Tuning a nanobody against a Tn5 transposase dimerisation domain

The target was a bacterial protein containing a Tn5 transposase dimerisation domain, and the binder was a 116-residue nanobody. All structures and shifts in binding came from computation, not experiment.

Target: MTLVSRTAPTTSALLFLNDFDWKILFAKFNPNKKIPKRPPTMKQITTWIAQLGGFLARKGDGEPGVTHIWRGLKKLADMIEGAQLIRNICG

Starting nanobody: EVKLVESGGGLVQPGGSLRLSCAASGSSFIFLMMGWYRQTPGKQRDLVADILIDGNTEYGDSVKGRFTISRDNTKNTVYLQMNSLKPEDTAVYYCYGMYGVRSRYWGQGTQVTVSS

Residues are numbered sequentially along each chain, not by an antibody scheme. The starting design, which was the first lead, sat against a largely helical surface. Its CDR1 and CDR2 gathered around target P9 and W70, while CDR3 covered a hydrophobic patch including target L17, L73 and I80. Salt bridges joined CDR2 to target R71 and K74, and CDR3 to target D21, D78 and E81. Every change below was made in the nanobody.

Round 1. E58D/R102I altered two charged residues. E58 in CDR2 had formed salt bridges with target R71 and K74, while R102 in CDR3 had paired with target D21 and hydrogen-bonded to the backbone of target F16. Predicted affinity fell sharply, and no reliable pose emerged. Aspartate has less reach and isoleucine has no charge, so either could have cost an ion pair.

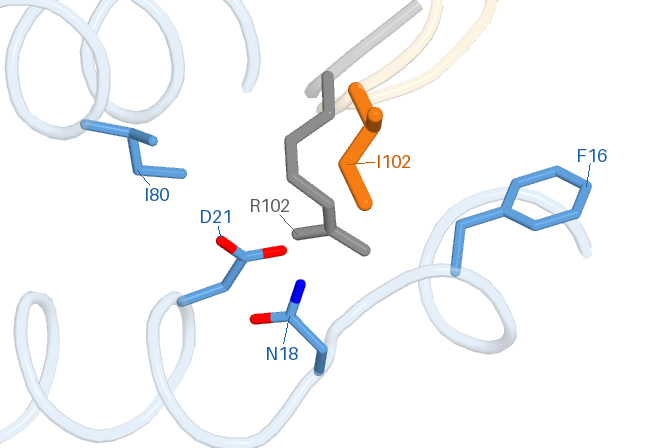
R102I near target F16, N18 and D21, with the old side chain gray, the new one orange and target residues blue. Throughout, dashed lines are the polar contacts of just the one model drawn; the description keeps to bonds found in a majority of the models.

Round 2. R104T replaced the CDR3 arginine that bridged target D78 and E81. This was computed to be strongly unfavorable, and the nanobody could not be placed with confidence. Short, neutral threonine probably could not satisfy two neighboring acids.

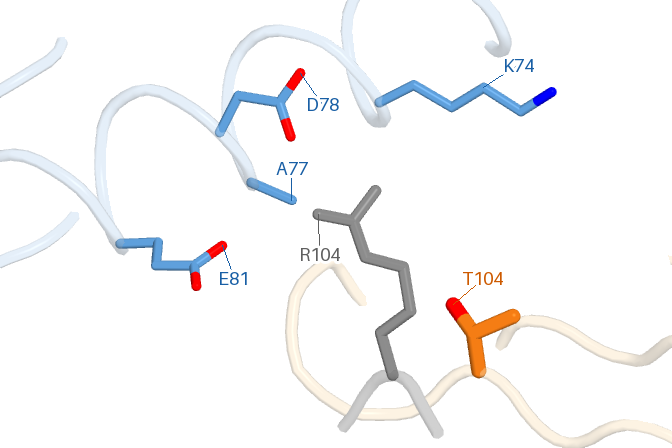
R104T beside target K74, D78 and E81.

Round 3. R102T, on its own, removed the arginine that held target D21 and the F16 backbone. Predicted affinity fell, and the pose became uncertain. Threonine can donate a hydrogen bond, but it likely lacked the length and charge to serve both partners.

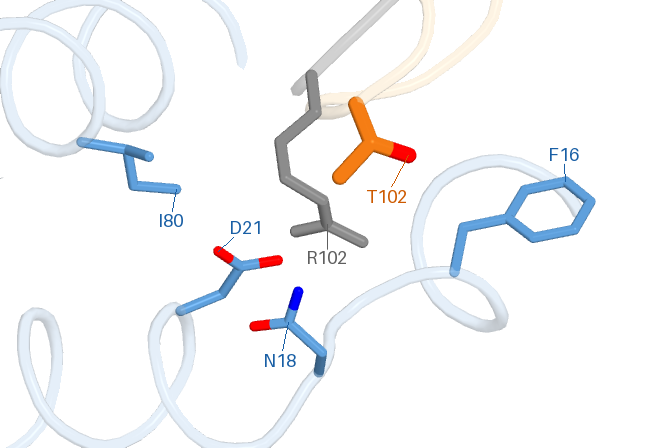
R102T with target F16, N18 and D21.

Round 4. Y99A/R102Y trimmed the CDR3 ring resting on target F16 and replaced the partner of target D21. A steep drop in predicted affinity followed, with no dependable model of the complex. Lost aromatic packing, lost charge or both may have been responsible.

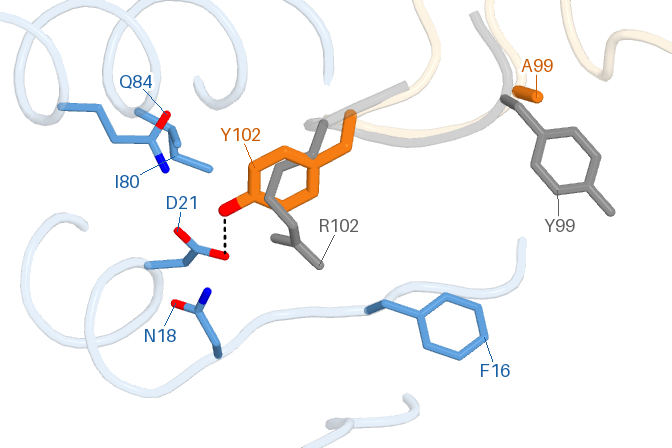
Y99A/R102Y near target F16, D21 and I80.

Round 5. M98A/R102L changed M98, which lay against target W70, L73 and K74, along with the arginine at target D21. The pair was computed to be highly unfavorable and gave no trustworthy pose. Alanine might leave a central cavity, and leucine cannot pair with an acid.

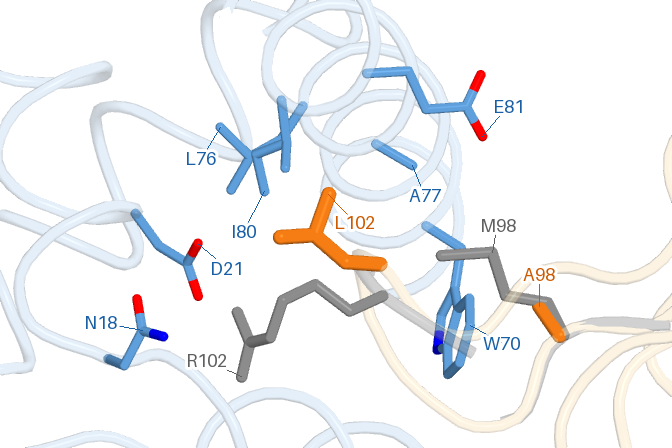
M98A/R102L laid onto the earlier design's pose, near target D21, W70 and I80.

Round 6. L52Y/R102T enlarged a CDR2 leucine that packed against target W70 and again replaced the partner of target D21. Predicted affinity declined, and the binding mode was unresolved. R102T alone had done much the same, so little could be learned about the tyrosine.

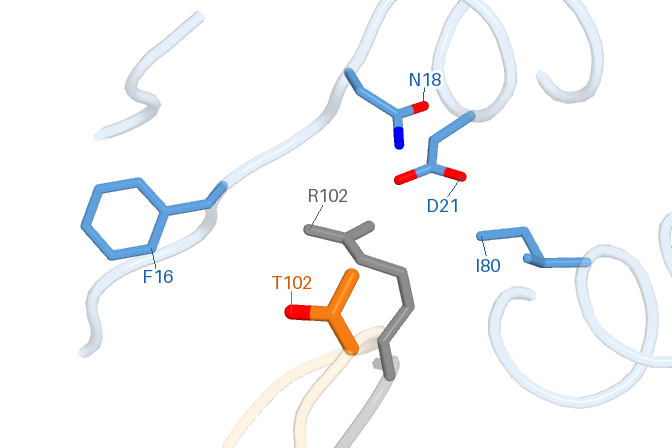
R102T close to target F16, D21 and I80.

Round 7. L52G removed the side chain lying on target W70. The change was computed to be unfavorable. Glycine only grazed the tryptophan, and although nanobody D54 now packed there, an aspartate was probably a poor substitute for leucine against an aromatic ring.

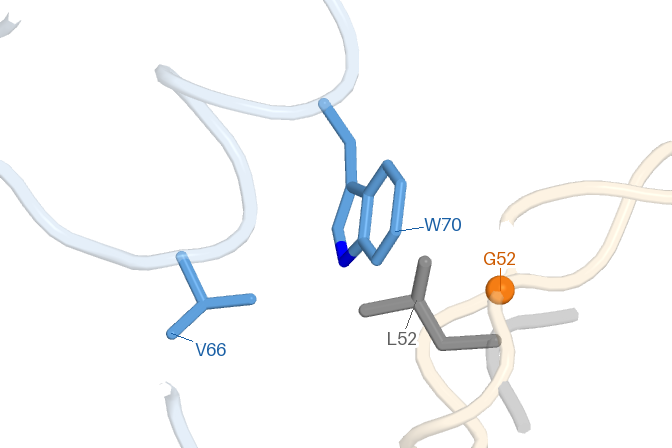
L52G next to target V66 and W70.

Round 8. N56D/R102T added a charge at a CDR2 position that just brushed target T67 and removed the arginine facing target D21. Predicted affinity dropped heavily, with no credible pose. The fall exceeded that for R102T alone, hinting that N56D added a cost, though its slight original contact did not explain why.

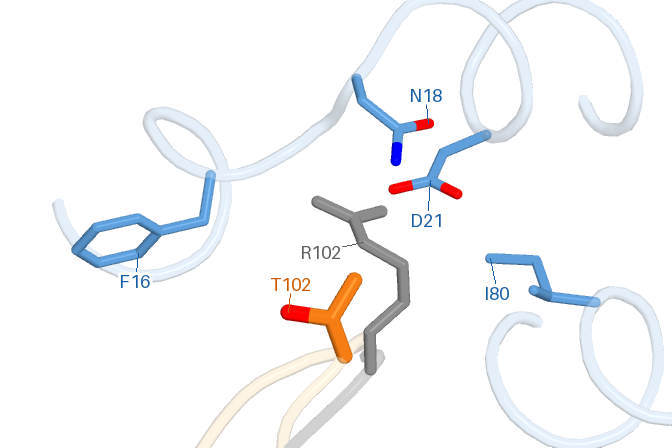
R102T shown against target F16, N18 and D21.

Round 9. V101I/R104Y enlarged the CDR3 valine nestled among target L17, L73, L76, A77 and I80, and replaced the arginine at target D78 and E81. The combination was computed to be very unfavorable, leaving the pose in doubt. Given round 2, losing the arginine could have been enough, so isoleucine's effect remained unknown.

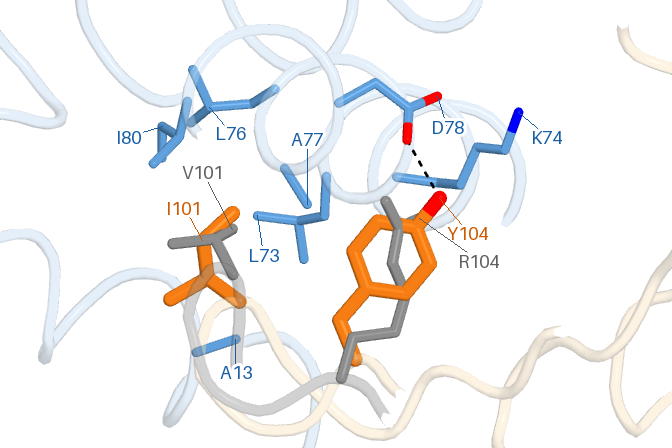
V101I/R104Y among target L73, L76, A77 and D78.

Round 10. Y96R/V101P changed a tyrosine packed against target K74 and the valine in the hydrophobic patch. Predicted affinity went down, and no clear placement was found. Arginine may have repelled the lysine, or proline may have distorted CDR3.

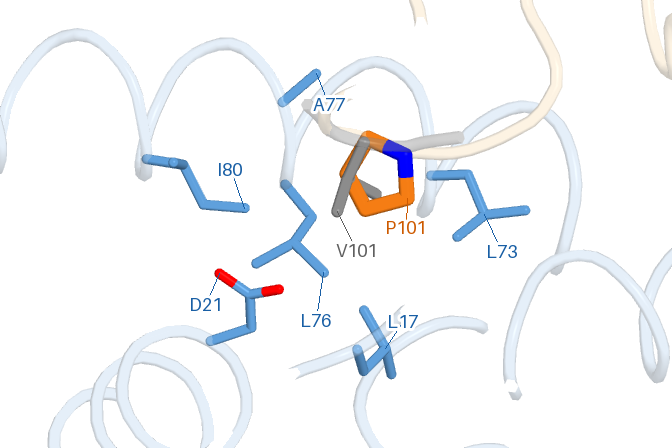
V101P near target L17, L73, L76 and I80.

Round 11. L32Y/M33L changed two CDR1 residues, of which L32 had touched target P9, A13 and W70, and M33 target W70 and K74. Predicted affinity was essentially unchanged, so the starting design remained the current lead. Y32 traded target A13 for L73, and L33 kept only K74. Nanobody Y37, D50 and L52 gained contacts with target K74, R71 and T67 respectively, while nanobody I53 left target P9 and Y99 left F16. Gains and losses apparently canceled.

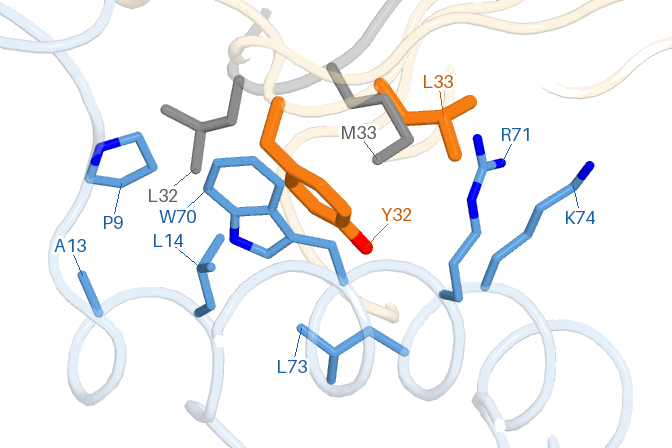
L32Y/M33L with target P9, A13, W70 and K74.

Round 12. D54S replaced a CDR2 aspartate that scarcely reached target P9. Predicted affinity rose, and the variant became the current lead. Serine packed against the proline, perhaps because a small, neutral side chain settled more easily beside the nonpolar ring.

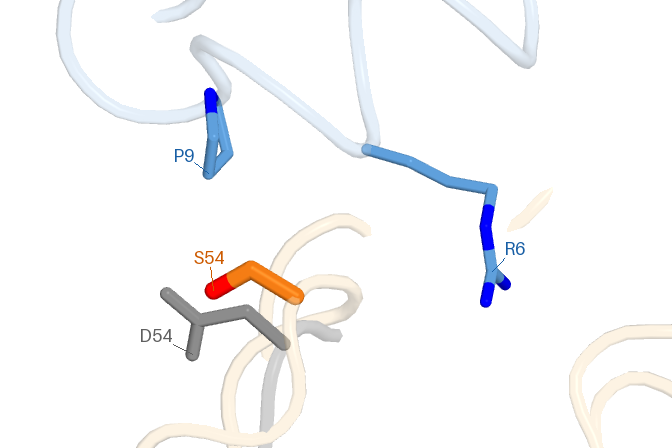
D54S beside target R6 and P9.

Round 13. V101L/R104Y changed the valine in the hydrophobic patch and the arginine that, in the current lead, bound target D78, E81 and the K74 backbone. The result was computed to be severely unfavorable, with no reliable pose. As in round 9, the missing salt bridges were a plausible cause, obscuring any effect of leucine.

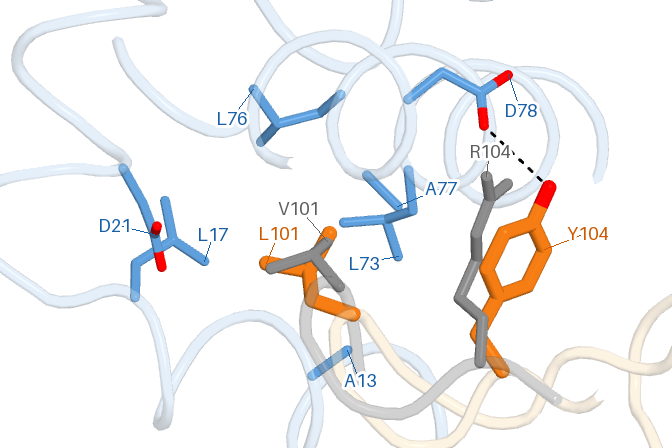
V101L/R104Y near target L17, L73, A77 and D78.

Round 14. M33L/S54D replaced the methionine on target W70 and K74 and turned the serine on target P9 back into aspartate. The pair was computed to be favorable and became the current lead. Both positions kept their partners, so the contacts did not explain the gain. This design differed from the start only by M33L, which pointed to leucine as helpful, possibly because it is less flexible than methionine. Serine at 54 was evidently not needed for packing on P9.

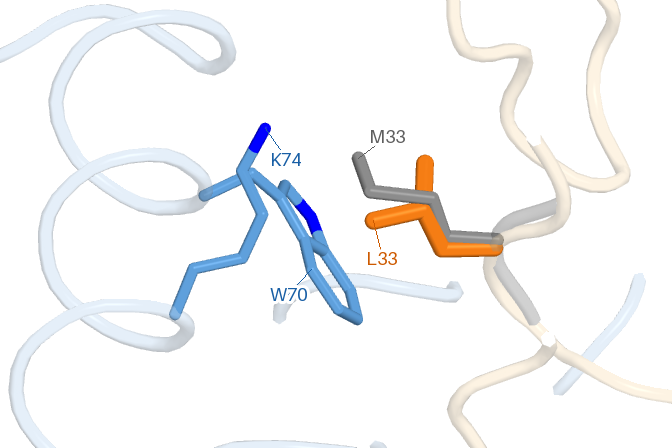
M33L against target W70 and K74.

Round 15. F31L/I53S changed a CDR1 residue with no lasting target contact and a CDR2 isoleucine packed on target R6 and P9. Predicted affinity rose, and both changes entered the current lead. L31 still made no stable contact, and S53 merely skimmed P9. Nanobody L32 gained target S12 and R104 gained target A77, while L33 lost target K74. Smaller side chains may have let the loops reseat, but neither change could be credited alone.

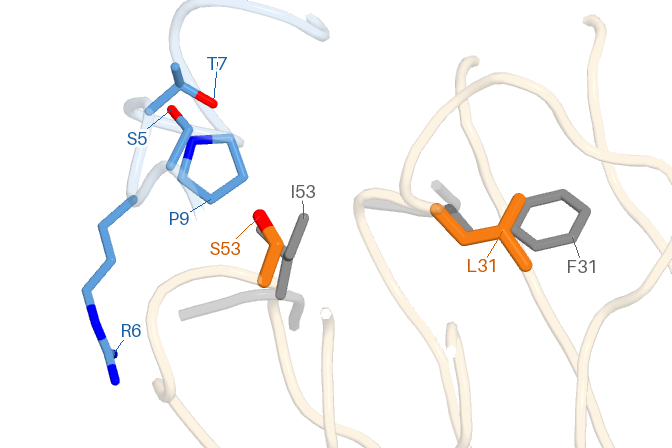
F31L/I53S near target R6, T7 and P9.

Round 16. V101P, now alone, replaced the valine contacting target L17, L73, L76, A77 and I80. It was computed to be unfavorable. Proline retained only I80, which nanobody R102 now also touched. Its ring, which constrains the backbone, probably could not fill the patch as valine had.

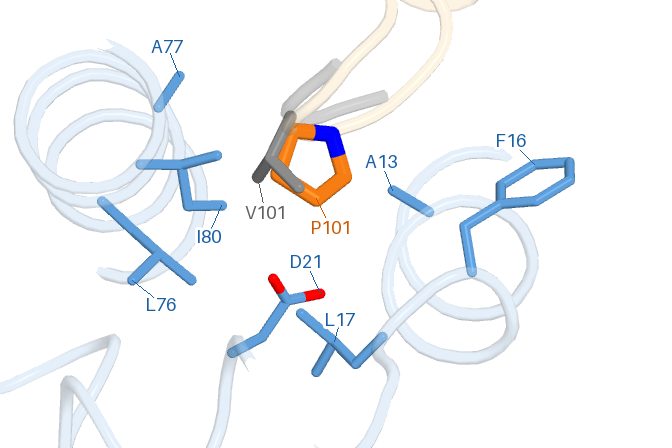
V101P with target L17, L76, A77 and I80.

Round 17. M98Y put an aromatic ring where methionine met target W70, L73 and K74. Predicted affinity plunged, and the complex could not be modelled with confidence. The rigid, bulky tyrosine likely did not fit a space that suited a flexible chain.

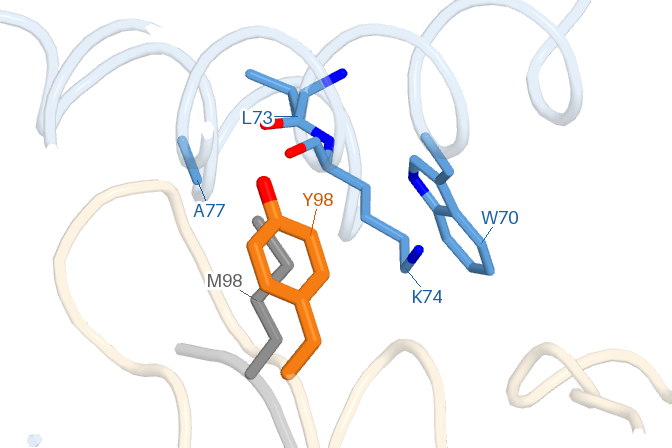
M98Y among target W70, L73, K74 and A77.

The best design was the lead from round 15, carrying F31L/M33L/I53S. Its predicted affinity was far above that of the start, and its modelled interface was confident.

Final nanobody: EVKLVESGGGLVQPGGSLRLSCAASGSSFILLLMGWYRQTPGKQRDLVADILSDGNTEYGDSVKGRFTISRDNTKNTVYLQMNSLKPEDTAVYYCYGMYGVRSRYWGQGTQVTVSS

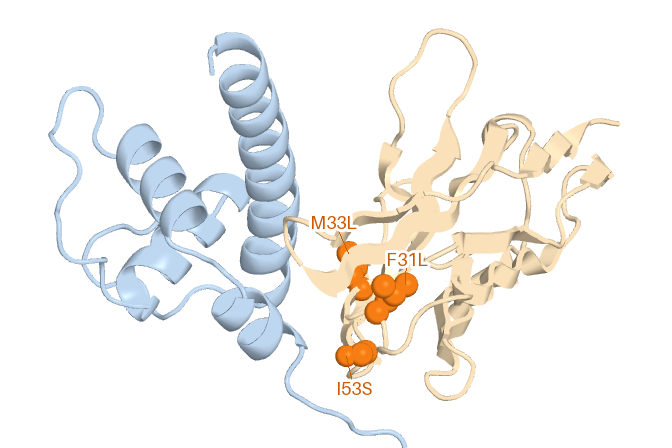
The final complex, with the target pale blue, the nanobody pale orange and side chains that differ from the start as orange spheres.

For this target, the predictions favor a hydrophobic center flanked by complementary charges. In the center, they favor nanobody V101 in the patch around target L17, L73 and I80, flexible M98 against target W70, L73 and K74, and leucines at 32, 33 and 52 around target W70. On the flanks, they favor R102 for target D21 and the F16 backbone, and R104 for target D78 and E81. Nanobody D50 and E58 paired with target K74 and R71 respectively, and Y99 covered target F16, although none was tested alone.

The predictions argue against giving up either CDR3 arginine, and against proline at 101, tyrosine at 98 or glycine at 52. The computed gains came from modest changes in CDR1 and CDR2: leucine at 33, and the smaller pair L31 and S53 taken together.